The target is methylated-DNA--[protein]-cysteine S-methyltransferase from Siphonobacter.

Target sequence: METPPYVSYYESPLGWMELRATSEKLTSSRFVSERGKQVFHPLLGDVQFQLNEYFAGKRKAFDLPLSLEGTAFQQKVWQQLRNLPYAGTISYIALARETGDEKATRAVAAANAKNHIALIVPCHRVIGSDGRPVGYAWEIWRKRWLLQHEQRYSGVGQLWLF

Starting minibinder sequence: GEDLDKEYKLEVTLSGYTMTYPVDKDTTAQDIKNIIAFLRRFSKDDEKDKKAAAKMIKILNKFLKKKQ

Every structure and binding outcome here is computed, not measured.

Problem: Binder Phe38 rests against target Phe40, Pro42, Gly45 and Asp46. In what direction, if any, would Phe38Trp move binding?

Solution: Sharply upward, by prediction, and the swap is kept. From the binder's helix, Trp38 reaches target Phe49 and hydrogen-bonds to Asp46. Its larger ring and NH group probably suit this nonpolar patch bordered by an acid.

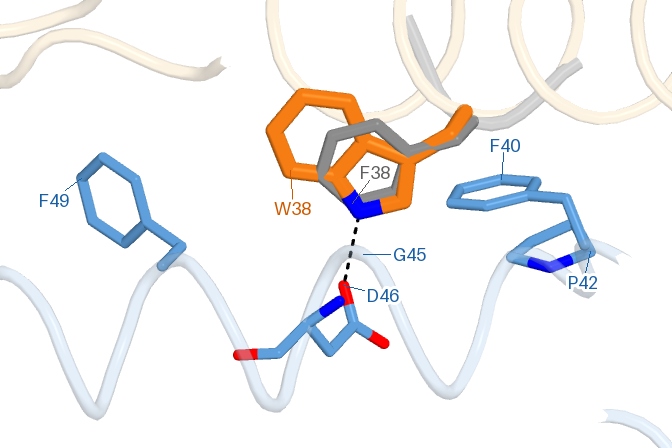
Phe38Trp, old side chain gray and new orange, with target Phe40, Pro42, Gly45, Asp46 and Phe49 in blue. These views use one predicted model apiece and draw its polar contacts as dashes; a bond that most other predictions lack is treated as absent in the text.

Problem: Tyr17, on the binder's second strand, touches target Phe49, Asn52 and Glu53, while binder Ala29 has no lasting target contact. What consequence does Tyr17Ile/Ala29Val have?

Solution: Predicted binding becomes stronger, and both swaps carry forward. Ile17 keeps the same partners, and Val29 stays off the target. Isoleucine's preference for strands may help, but neither swap is tested alone.

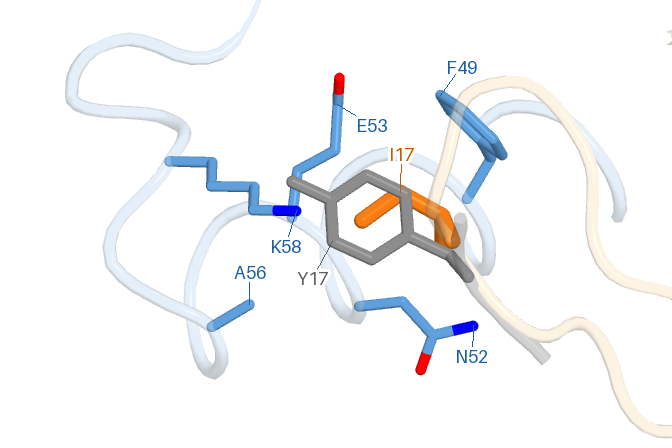
Tyr17Ile beside target Phe49, Asn52 and Glu53.

Problem: Binder Trp38 covers target Pro42, Gly45 and Phe49 and hydrogen-bonds to Asp46. Which direction does affinity move with Trp38Val?

Solution: Steeply downward in the prediction, which finds no reliable binding arrangement. Valine is probably too short to span the patch, and its side chain cannot hydrogen-bond.

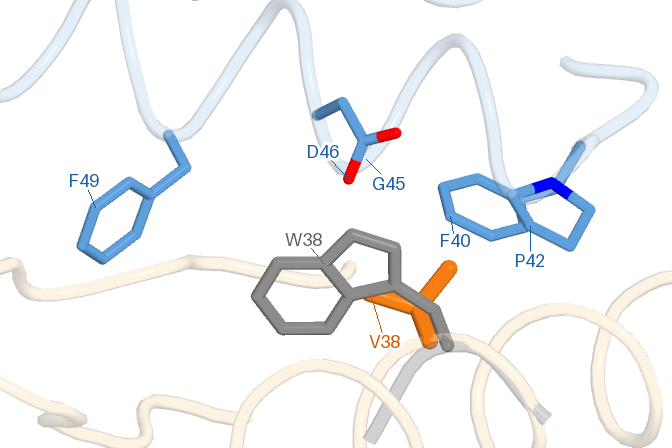
Trp38Val laid onto the earlier design's pose, near target Pro42, Asp46 and Phe49.

Problem: Binder Tyr21 leans on target Phe40. Is Tyr21Glu likely to make the binder stickier?

Solution: No, it is predicted to be less sticky. Glu21 hydrogen-bonds to target Gln38 but leaves Phe40, and binder Pro22 loses its backbone bond to Gln38. The new polar contact apparently cannot repay those losses.

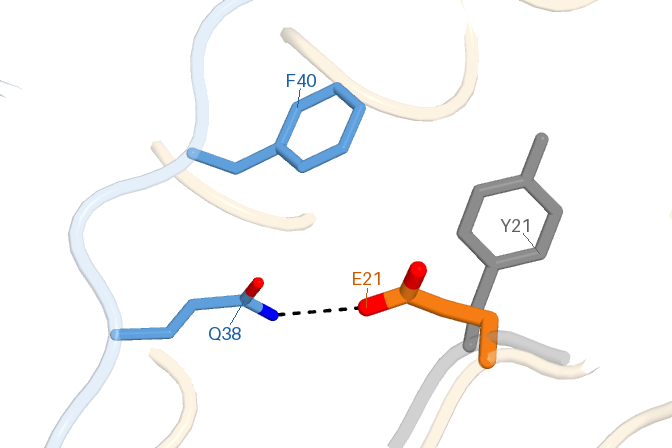
Tyr21Glu with target Gln38 and Phe40.

Problem: Binder Ile17 meets target Phe49, Asn52 and Glu53, and binder Phe42 also meets Phe49. Would Ile17Leu/Phe42Met improve on the best design so far?

Solution: No, it is a large predicted setback. Both positions keep their partners, so the contacts do not explain the drop.

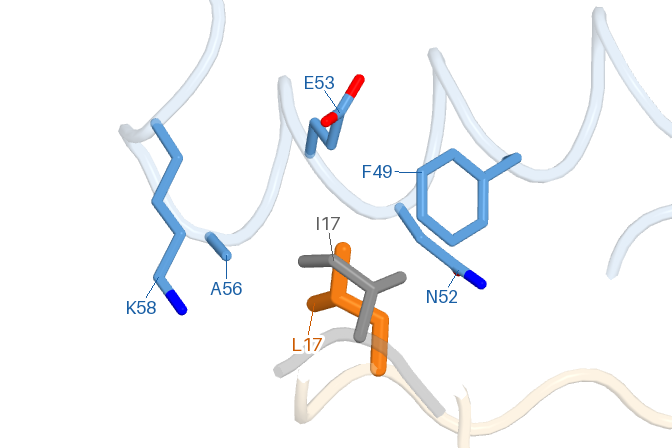
Ile17Leu facing target Phe49, Asn52 and Glu53.

Problem: Binder Pro22 makes a backbone hydrogen bond to target Gln38, while binder Gln30 has no consistent target partner. In what direction, if any, would Pro22Phe/Gln30Glu move binding?

Solution: Predicted binding stays put, and the variant is set aside. Phe22 keeps the backbone bond and adds contact with target Trp16 and Arg35, while Glu30 stays clear. More contact need not mean a better design.

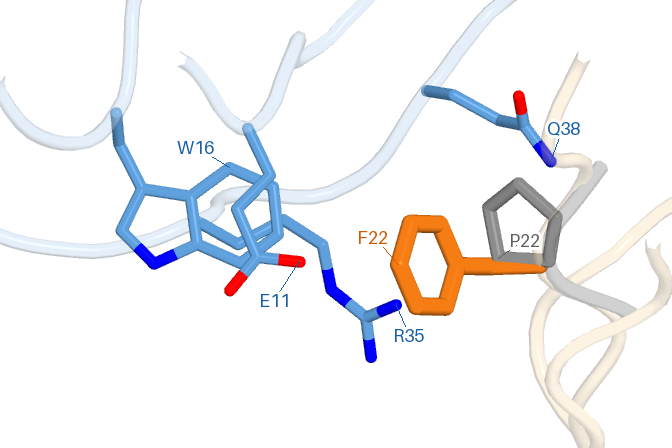
Pro22Phe among target Glu11, Trp16, Arg35 and Gln38.

Problem: Binder Ile17 and Phe42 share target Phe49 as a partner. What consequence does Ile17Tyr/Phe42Tyr have?

Solution: Modelled binding becomes much weaker. Both tyrosines touch Phe49, and Tyr17 extends to target Ala56 and Lys58, but binder Asp31 loses its packing against target Phe40. A hydroxyl at binder position 42 may suit the nonpolar contact poorly, though the two swaps cannot be separated.

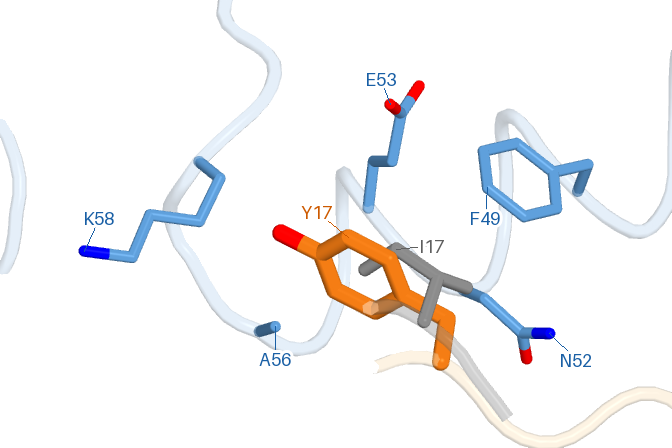
Ile17Tyr with target Phe49, Asn52, Glu53, Ala56 and Lys58.

Problem: Ser15, in a binder loop, only grazes target Phe49, which binder Ile17 lies against. Which direction does affinity move with Ser15Phe/Ile17Tyr?

Solution: Far downward, as computed, with no dependable placement on the target. Other designs dock with Tyr17, so bulk at position 15 is a plausible but unproven cause.

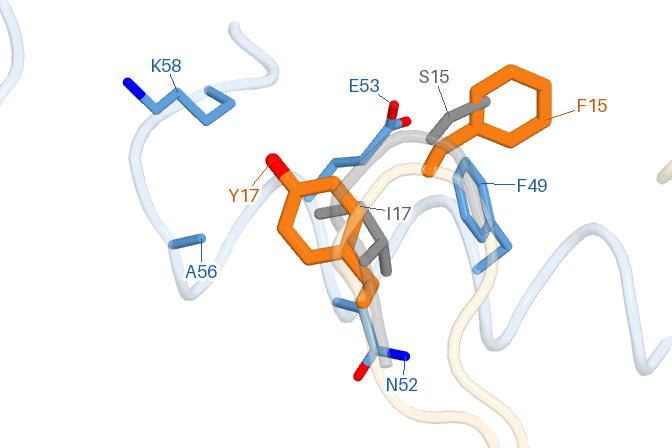
Ser15Phe/Ile17Tyr near target Phe49, Asn52 and Glu53.

Problem: Binder Asn34 hydrogen-bonds to the backbone of target Phe40 and touches Phe40 and Pro42, while binder Phe42 contacts target Phe49. Is Asn34Ile/Phe42Tyr likely to make the binder stickier?

Solution: No, it is expected to be far less sticky, and its docking is uncertain. Isoleucine cannot make asparagine's hydrogen bond, but Tyr42 also appears in an earlier setback, so either swap may be responsible.

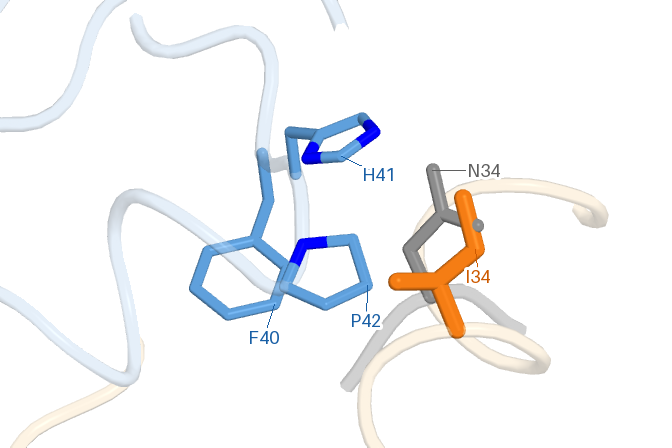
Asn34Ile beside target Phe40, His41 and Pro42.

Problem: Binder Trp38 spans the target helix from Pro42 to Phe49, bonding to Asp46. Would Trp38Thr improve on the best design so far?

Solution: No, the prediction is a severe setback, without a convincing complex. Threonine can donate a hydrogen bond but, like valine, probably lacks the necessary reach and surface.

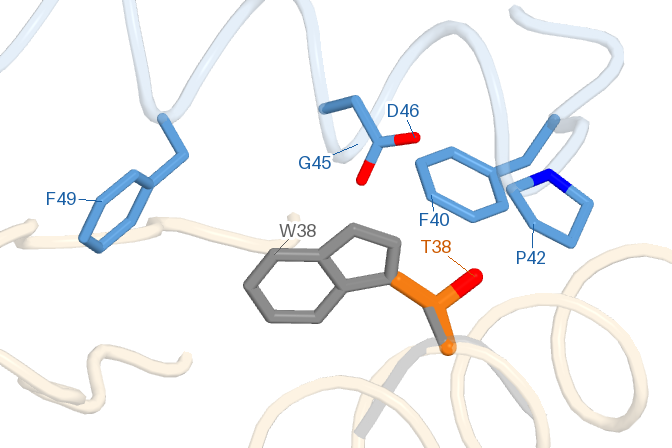
Trp38Thr laid onto the earlier design's pose, near target Pro42, Asp46 and Phe49.

Problem: Binder Ile17 contacts target Phe49, Asn52 and Glu53, and binder Pro22 has its backbone bond to target Gln38. In what direction, if any, would Ile17Met/Pro22Tyr move binding?

Solution: In neither, by prediction, and the swaps are not kept. Met17 additionally reaches target Ala56 and Lys58, and Tyr22 meets target Trp16 and Arg35. Again, a variant with a ring at position 22 brings no net gain.

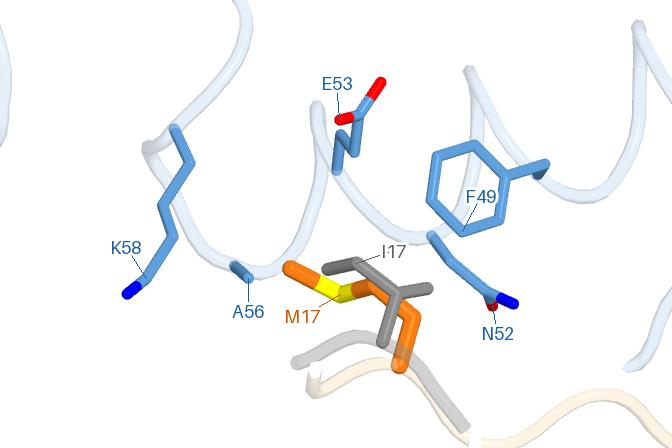
Ile17Met with target Phe49, Asn52, Glu53, Ala56 and Lys58.

Problem: Binder Leu14 and Ala37 just brush target Phe49 and Pro42, respectively. What consequence does Leu14Ile/Ala37Met have?

Solution: Computed binding becomes much weaker. Met37 settles against Pro42 and Ile14 remains marginal, so the contacts leave the loss unexplained.

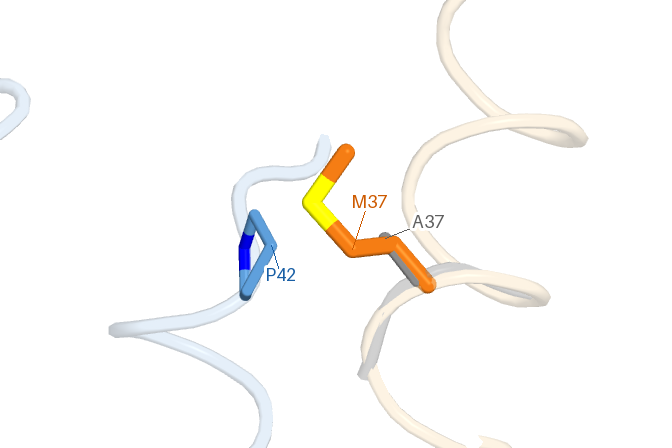
Ala37Met beside target Pro42.

Problem: Binder Gly16 skims target Lys58, while binder Trp38 engages target Pro42, Gly45, Asp46 and Phe49. Which direction does affinity move with Gly16Gln/Trp38Leu?

Solution: Sharply downward, by prediction, and no trustworthy complex emerges. Losing tryptophan's ring is the likely cause, given the valine and threonine results, although replacing a flexible loop glycine may contribute.

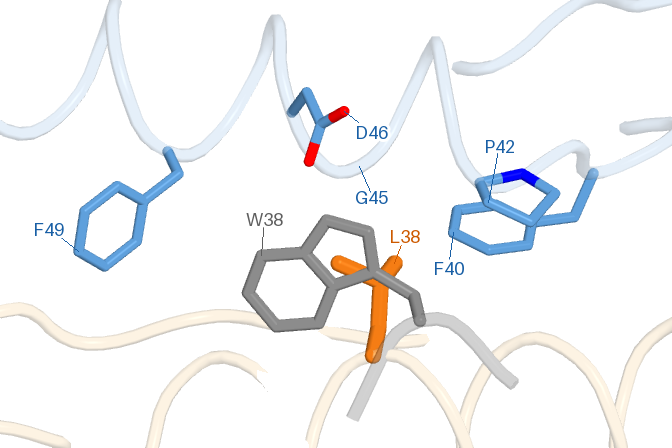
Trp38Leu with target Phe40, Pro42, Gly45, Asp46 and Phe49.

Problem: Binder Tyr21 touches target Phe40, and binder Pro22 has a backbone bond to target Gln38. Is Tyr21Phe/Pro22Arg likely to make the binder stickier?

Solution: Yes, it is predicted to be stickier and becomes the best design so far. Both contacts survive, and Arg22 replaces binder Lys9 in a salt bridge with target Glu11, despite the nearby positive charge of target Arg35. Binder Met19 and Trp38 also regain target Gly45 and Phe40, respectively. The new charge pair or closer packing may help, but neither swap can claim the credit alone.

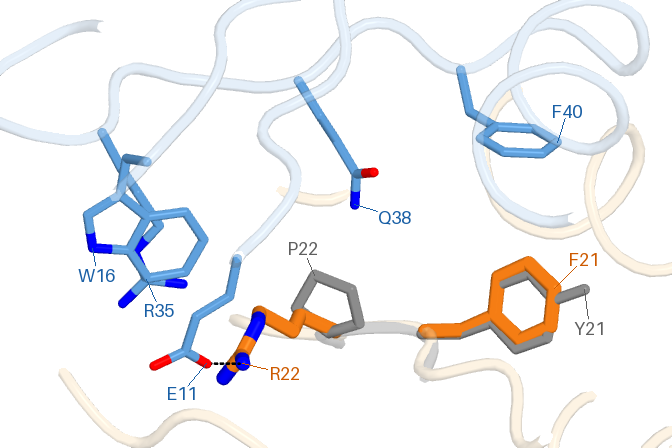
Tyr21Phe/Pro22Arg among target Glu11, Trp16, Arg35, Gln38 and Phe40.

Problem: Binder Asn34 bonds to the backbone of target Phe40, and binder Phe42 rests on target Phe49. Would Asn34Val/Phe42Asp improve on the best design so far?

Solution: No, it is a major computed setback, with no well-defined docking. Removing a hydrogen bond and putting a charge beside a nonpolar ring could both be costly.

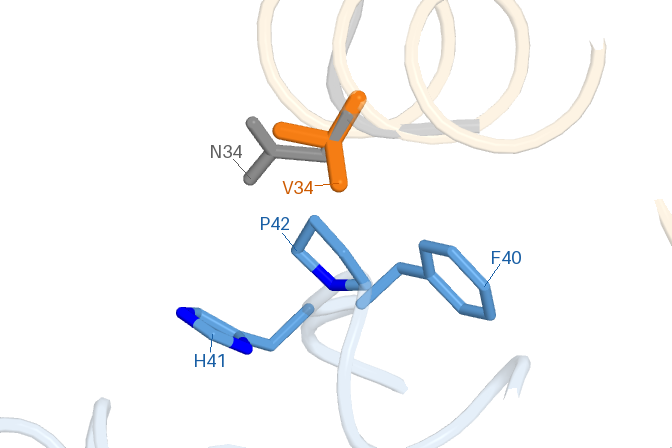
Asn34Val near target Phe40, His41 and Pro42.

Problem: Binder Leu14 hardly reaches target Phe49, while binder Asn34 sits against target Phe40 and Pro42, bonding to the former's backbone. In what direction, if any, would Leu14Met/Asn34Val move binding?

Solution: Far downward, as modelled. Met14 stays peripheral. Val34 touches target Phe40, His41 and Pro42 without the hydrogen bond, and binder Trp38 loses Phe40. Every variant replacing Asn34 fares poorly, suggesting that the bond matters, though each carries a second swap.

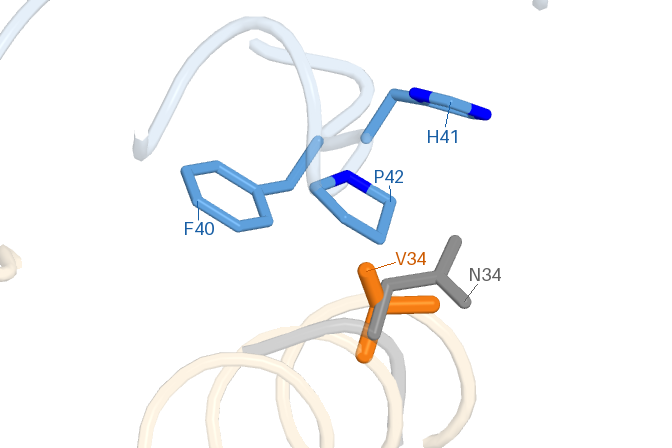
Asn34Val with target Phe40, His41 and Pro42.

Problem: Binder Ser15 makes only glancing contact with target Phe49. What consequence does Ser15Asn have?

Solution: Essentially none for predicted binding, so serine stays. Asn15 is just as peripheral, which probably explains why exchanging these small polar residues matters little.

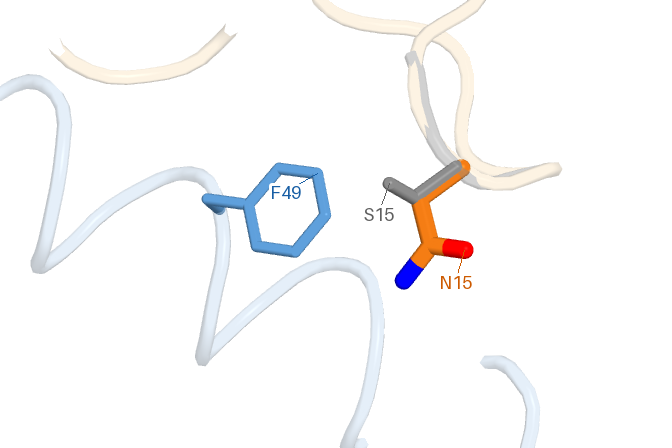
Ser15Asn beside target Phe49.

The best design overall carries Tyr17Ile/Tyr21Phe/Pro22Arg/Ala29Val/Phe38Trp. It is predicted to bind far better than the start, with a confidently modelled interface.

Final sequence: GEDLDKEYKLEVTLSGITMTFRVDKDTTVQDIKNIIAWLRRFSKDDEKDKKAAAKMIKILNKFLKKKQ

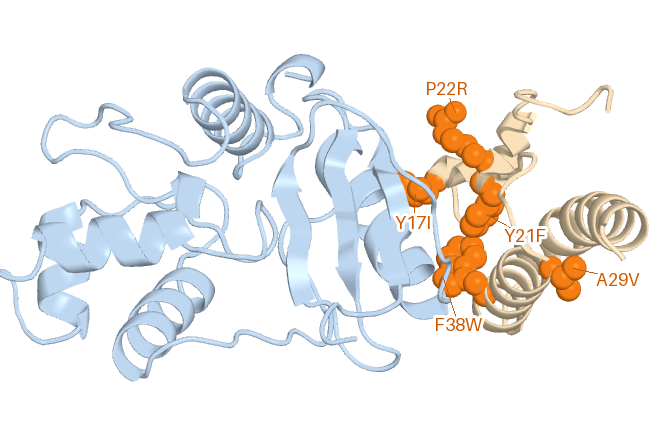
The final complex, target pale blue and binder pale orange, with side chains that differ from the start as orange spheres.

The predictions favor a binder that covers the target's nonpolar surface from Phe40 to Phe49. The clearest preference is tryptophan at binder position 38, spanning that surface and hydrogen-bonding to target Asp46. They also favor an aromatic ring at position 21 against target Phe40. Paired swaps more tentatively support isoleucine at 17 (with methionine apparently tolerated) and phenylalanine at 42 against target Phe49, asparagine at 34 for the Phe40 backbone, and arginine at 22 near target Glu11.

Untested positions complete the interface. Binder Glu7 and Arg41 form salt bridges with target Arg35 and Asp46, binder Thr18 and Asp31 hydrogen-bond to target Asn52 and Phe40, and binder Met19, Asp26 and Ile35 add packing.

The predictions argue against smaller side chains at binder position 38, an acid at 21 and, less certainly, nonpolar residues at 34 or replacements for Phe42. They give no reason to add bulk at the rim merely to touch more of the target.